Side-chain changes in an antibody against a SiaC family protein

The starting design is an antibody Fv lying across a mostly helical face of its target, a SiaC family regulatory phosphoprotein domain-containing protein from Cytophagales. Nothing here was measured: structures and binding effects alike are predictions.

Target: MNSLYIDKETYTPFIHFNTTNNHFQISGESSSEDSNNFYNPVLTWLDNYLANDRRSIKFDIYISYYNTHSSQVVFQILDKMNSHAMKQHVSVDVNWHVGILDVDMKEDGEDFKEDFTALKFNILETQEA

Starting design: VH: QVQLQQSDAELVKPGASVKISCKASGYTSRALLIHWAKQKPEQGLEWIGYILSRYGLQKYNEKFKGKATLTADKSSSTAYMQLNSLTSEDSAVYFCKRYTNDHWGQGTTLTVSS VL: DIQMTQSPASLSVSVGETVTITCRASENIYDSLAWYQQKQGKSPQLLVYAADGLEDGVPSRFSGSGSGTQYSLKINSLQSEDFGSYYCQHSYGLIWTFGGGTRLEIK

Numbering is sequential along each chain. H: and L: mark the antibody's heavy and light chains, and target residues have no prefix.

H:L33, H:Y99 and L:L94 gather around target F75. The heavy chain also meets an acidic stretch from E107 to D115, while the light chain reaches D47, M86 and K87. Each variant is built from and compared with the baseline, the best design so far.

Per the model, binding after H:Y55→S and L:Y30→L moves downward. In CDR-H2, the tyrosine lies against Y66, T68 and S71 and hydrogen-bonds to D108, whereas serine reaches only T68. The CDR-L1 leucine still touches D47, though L:Y92 loses its hydrogen bond there. The missing heavy-chain ring is a plausible cause, but the substitutions are not tested separately.

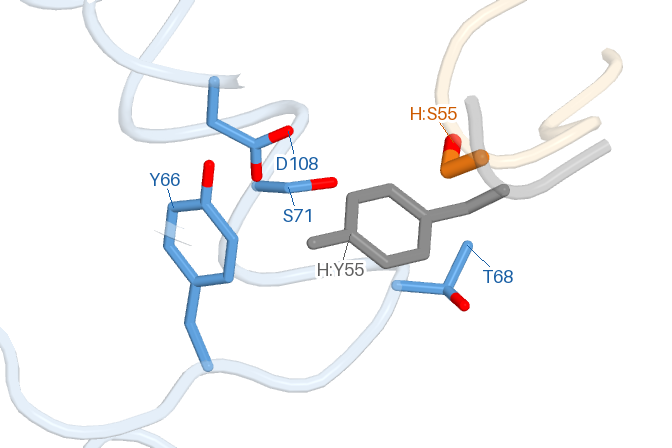
H:Y55→S beside Y66, T68, S71 and D108, with the old side chain gray, the new one orange and target residues blue. The close-ups each come from a single predicted structure, whose polar contacts are dashed; the description keeps to bonds found in a majority of the models.

Where H:L33→Y is made, predicted affinity slips. Either side chain at this CDR-H1 position touches F75, but the salt bridges from H:R30 to E107 and L:D52 to K87 disappear. The bulkier ring may shift how the antibody sits.

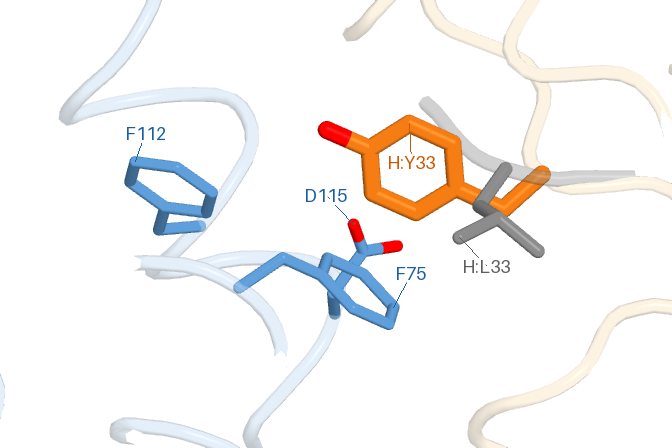
H:L33→Y with target F75, F112 and D115.

With L:Y30→R, the modelled complex seems more loosely bound. Arginine stays against D47 and adds a salt bridge to it, so the contacts do not explain the decline. In general, an exposed charge pair may barely repay the cost of displacing water.

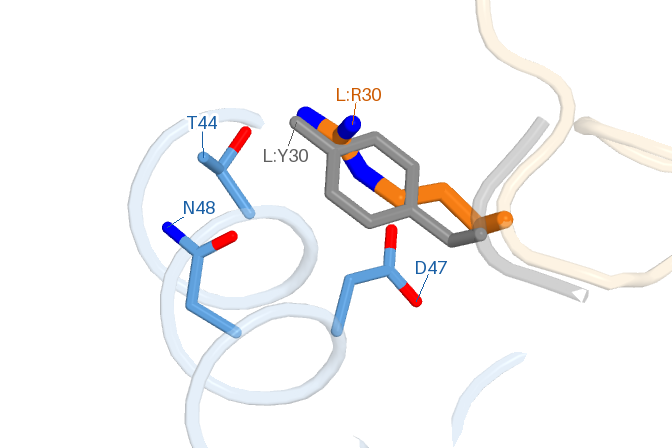
L:Y30→R with target T44, D47 and N48.

Computed binding after H:T100→S, L:Y92→I and L:G93→M moves downward. In CDR-H3, serine gives up threonine's contact with D115. In CDR-L3, isoleucine only grazes D47, losing tyrosine's hydrogen bond, while methionine reaches L43. That nonpolar gain apparently fails to cover the losses.

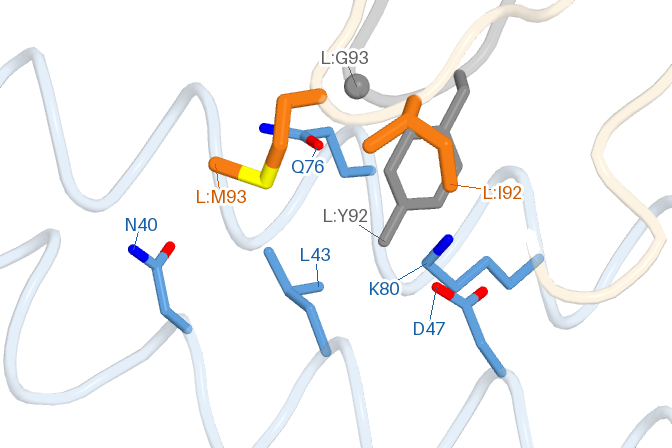
L:G93→M and L:Y92→I with target L43, D47, Q76 and K80.

Where H:R30→L and H:T100→V are made, expected affinity falls. Arginine's salt bridges to E107 and D111 go, as does threonine's contact with D115, and neither replacement settles against the target. Both are nonpolar and seem to find no useful partner along this acidic stretch.

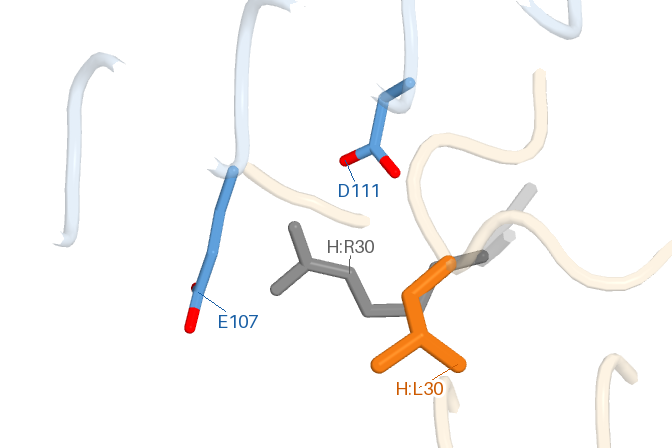
H:R30→L with target E107 and D111.

With H:L33→K, the predicted complex seems far more loosely bound. Leucine rests on F75, but the lysine variant cannot be placed reliably, so its contacts are unknown. Burying a charge beside that ring is probably costly. The starting design remains the baseline.

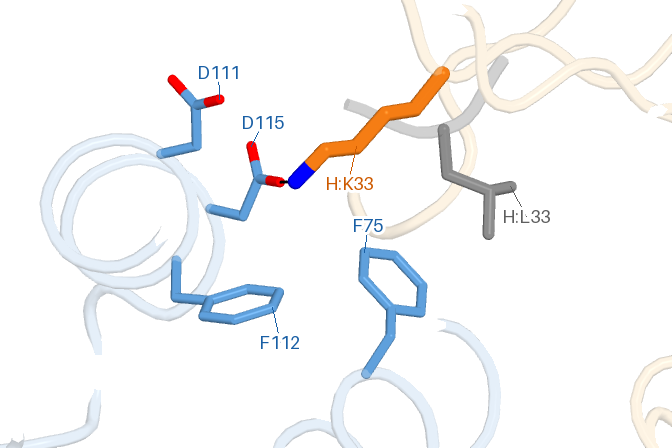
H:L33→K with target F75, D111, F112 and D115.

Per the model, binding after L:G93→N moves upward. Glycine only brushes Q76, whereas asparagine hydrogen-bonds to K80. Its neutral amide can accept a hydrogen bond from lysine, which likely explains the gain. This variant becomes the baseline.

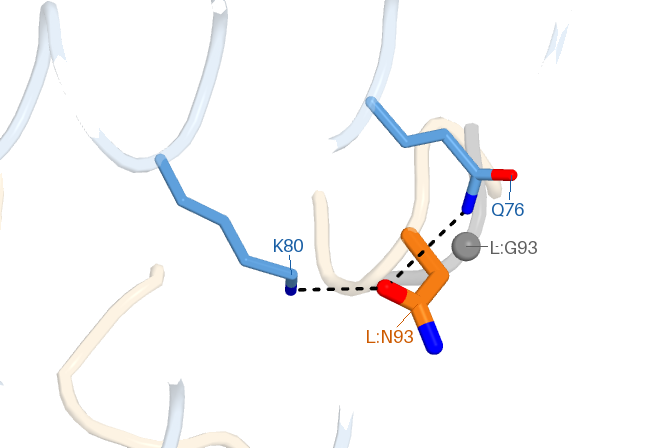
L:G93→N with target Q76 and K80.

Where H:R30→K and H:Y55→F are made, predicted affinity climbs. Lysine makes no lasting contact, giving up arginine's links to E107 and D111. Phenylalanine cannot keep tyrosine's hydrogen bonds to Y66 and D108, but lies against S71, D108 and F112, while H:L32 comes to rest on F75, F112 and D115. Better nonpolar packing may outweigh the polar losses, although neither substitution can be credited alone. Both are carried forward.

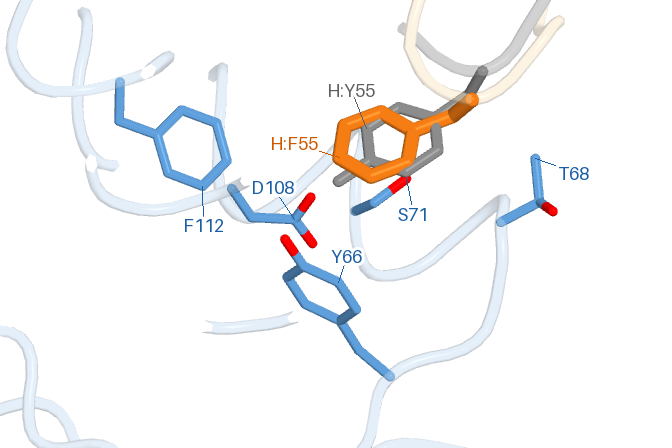
H:Y55→F with target Y66, S71, D108 and F112.

With L:Y30→F, the modelled complex seems about as tightly bound. The ring stays on D47 while the hydrogen bond to N48 disappears, suggesting that the hydroxyl adds little. The baseline keeps tyrosine.

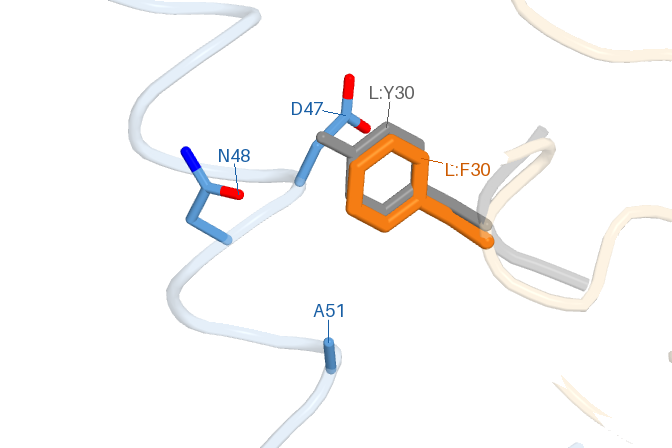
L:Y30→F with target D47, N48 and A51.

Computed binding after H:T28→D, L:Y30→P and L:L94→V moves sharply downward. Aspartate, like threonine, only skims E114, but brings a like charge near it. Proline keeps the D47 contact, loses the N48 hydrogen bond and may strain CDR-L1. Valine still touches F75 and Q76 but falls short of D79. The backbone hydrogen bond between L:A50 and K87 also goes. Any of these changes could contribute.

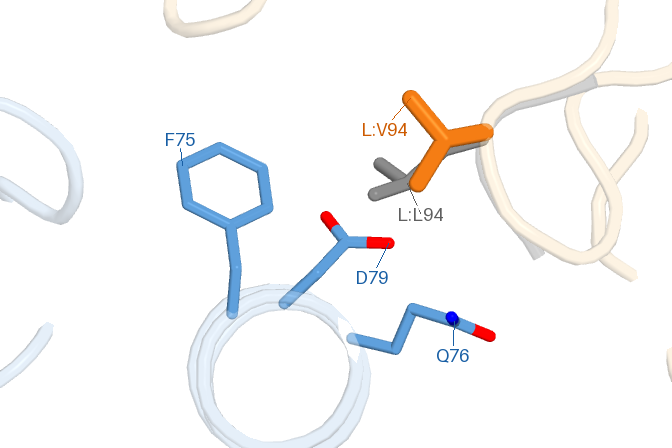
L:L94→V with target F75, Q76 and D79.

Where H:R54→S, H:T100→Q and H:N101→H are made, expected affinity slips. The CDR-H2 arginine forms salt bridges with E107, D108 and D111, while serine scarcely reaches D111. Glutamine loses the D115 contact, histidine finds M86, and H:L32 leaves its patch around F112. Removing a positive charge from the acidic cluster is a likely part of the cost.

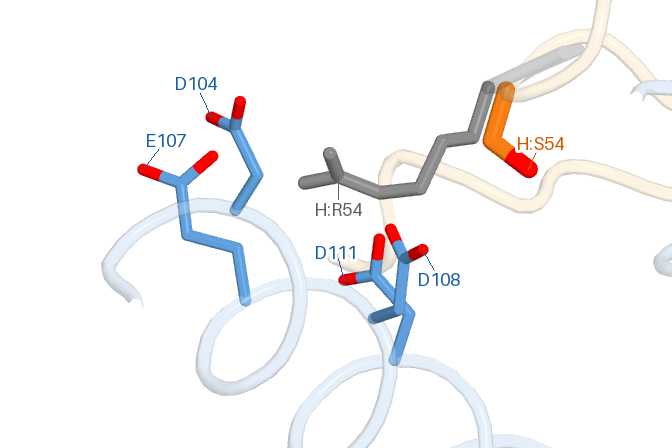
H:R54→S with target E107, D108 and D111.

With H:Y99→R and L:L94→Y, the predicted complex seems much more loosely bound. The CDR-H3 tyrosine spans F75, D79, D115 and F116, whereas arginine offers only a hydrogen bond to the D115 backbone. The new light-chain tyrosine hydrogen-bonds to D79 but leaves F75, as does H:L32. Polar links appear to be a poor exchange for covering this aromatic patch.

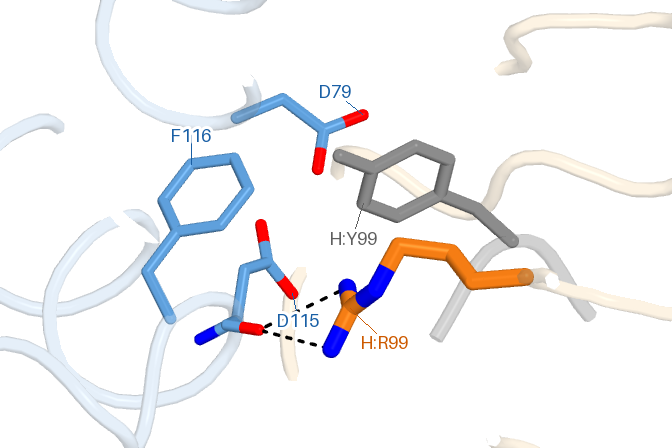
H:Y99→R with target D79, D115 and F116, the old binder overlaid on the new pose.

Per the model, binding after H:A31→I, H:L57→F and L:Y92→L moves upward. Where alanine makes no stable contact, isoleucine reaches from CDR-H1 to F75, D111, F112 and D115, taking over from H:L32. Phenylalanine keeps Q72 but loses T68, and the light-chain leucine gives up the D47 hydrogen bond, only grazing D47 and K80. Isoleucine's fit against the aromatic rings is an appealing explanation, though no variant isolates it. All three substitutions enter the baseline.

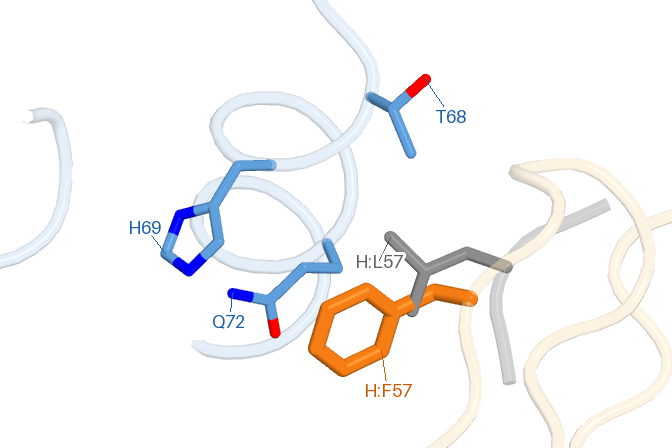
H:L57→F with target T68, H69 and Q72.

Where H:F55→S is made, predicted affinity drops. The ring's contacts with Y66, S71 and F112 give way to contact with T68 alone, and a new salt bridge from H:K30 to D111 does not compensate. Serine is tested by itself here, strengthening the inference that this site favors a large aromatic side chain.

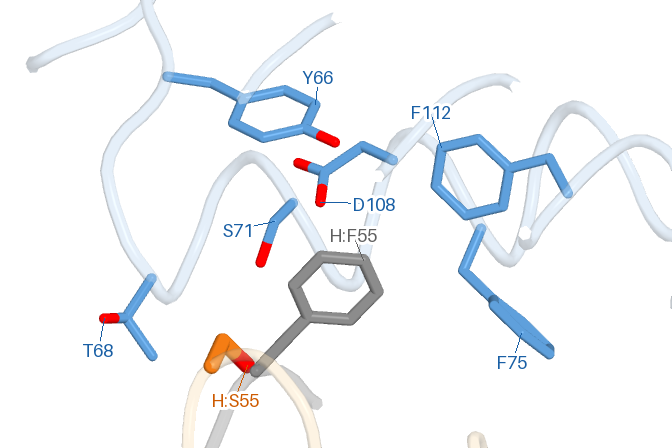
H:F55→S with target Y66, T68, S71 and F112.

With L:L92→V and L:L94→P, the modelled complex seems far more loosely bound. Valine, like leucine before it, hardly meets D47. Proline keeps Q76 but loses F75, and H:Y99 shifts from D115 toward D79. Proline's constrained backbone may reshape CDR-L3, though valine could share the blame.

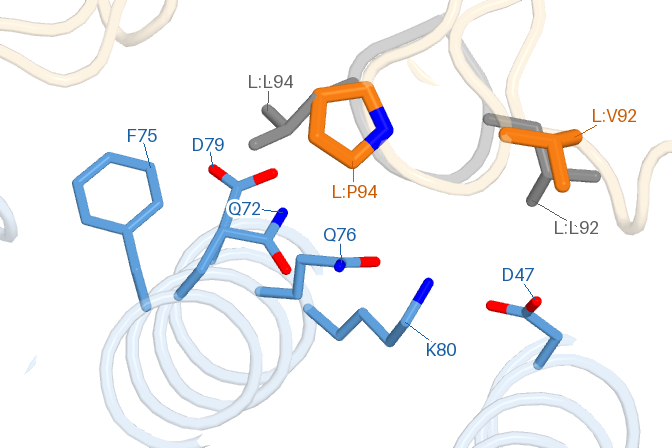
L:L94→P and L:L92→V with target D47, F75, Q76 and D79.

Computed binding after H:G56→A, L:N93→R and L:L94→I moves neither clearly up nor down. Alanine loses a faint contact with T68, and isoleucine keeps Q76 but not F75. Arginine exchanges the K80 hydrogen bond for contact with L43, a hydrogen bond to T44 and a salt bridge to D47, while sitting near the positive charge of K80. Gains and losses may cancel, and the baseline is unchanged.

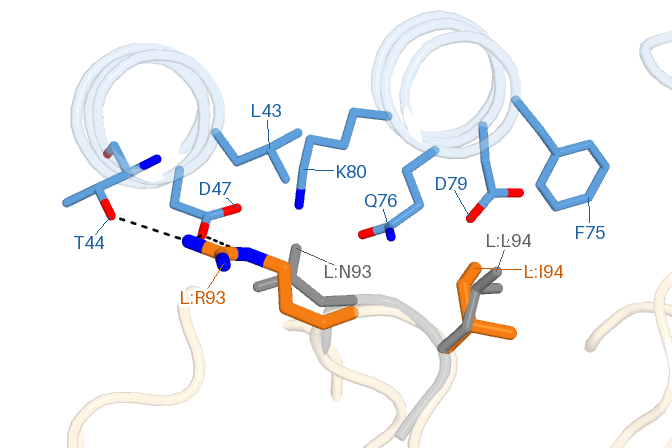
L:N93→R and L:L94→I with target L43, T44, D47, F75, Q76 and K80.

The best design overall carries H:R30→K, H:A31→I, H:Y55→F, H:L57→F, L:Y92→L and L:G93→N. It is predicted to bind far better than the start, with a confidently modelled interface.

Final design: VH: QVQLQQSDAELVKPGASVKISCKASGYTSKILLIHWAKQKPEQGLEWIGYILSRFGFQKYNEKFKGKATLTADKSSSTAYMQLNSLTSEDSAVYFCKRYTNDHWGQGTTLTVSS VL: DIQMTQSPASLSVSVGETVTITCRASENIYDSLAWYQQKQGKSPQLLVYAADGLEDGVPSRFSGSGSGTQYSLKINSLQSEDFGSYYCQHSLNLIWTFGGGTRLEIK

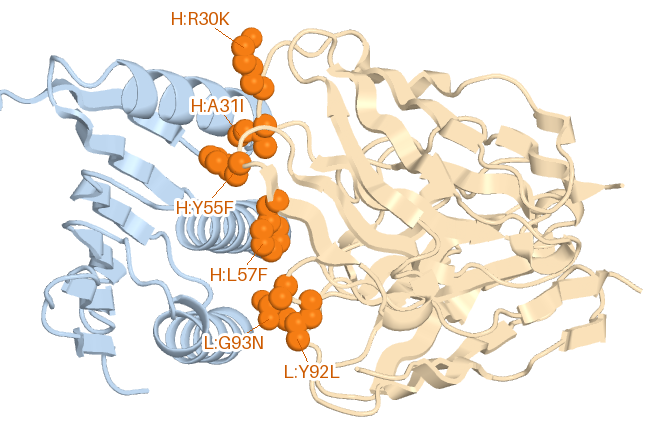
The whole final complex, with the target pale blue, the binder pale orange and side chains that differ from the start as orange spheres.

The predictions favor a binder that covers F75, F112 and F116 with well-fitted hydrophobic groups: aliphatic side chains at H:I31, H:L33 and L:L94, and rings at H:F55 and H:Y99. Around that core, they favor a positive H:R54 facing D108, a neutral hydrogen-bond acceptor at L:N93 facing K80, and a ring, with or without its hydroxyl, at L:Y30. Single substitutions support the choices of H:L33, H:F55, L:Y30 and L:N93, while the others rest on contacts and combined changes.

The predictions disfavor lysine or tyrosine in place of H:L33, serine in place of H:F55 and, less certainly, proline in the light-chain contact loops. An extra salt bridge or hydrogen bond is no guarantee of better predicted binding, especially when it comes at the expense of packing on the target's aromatic rings.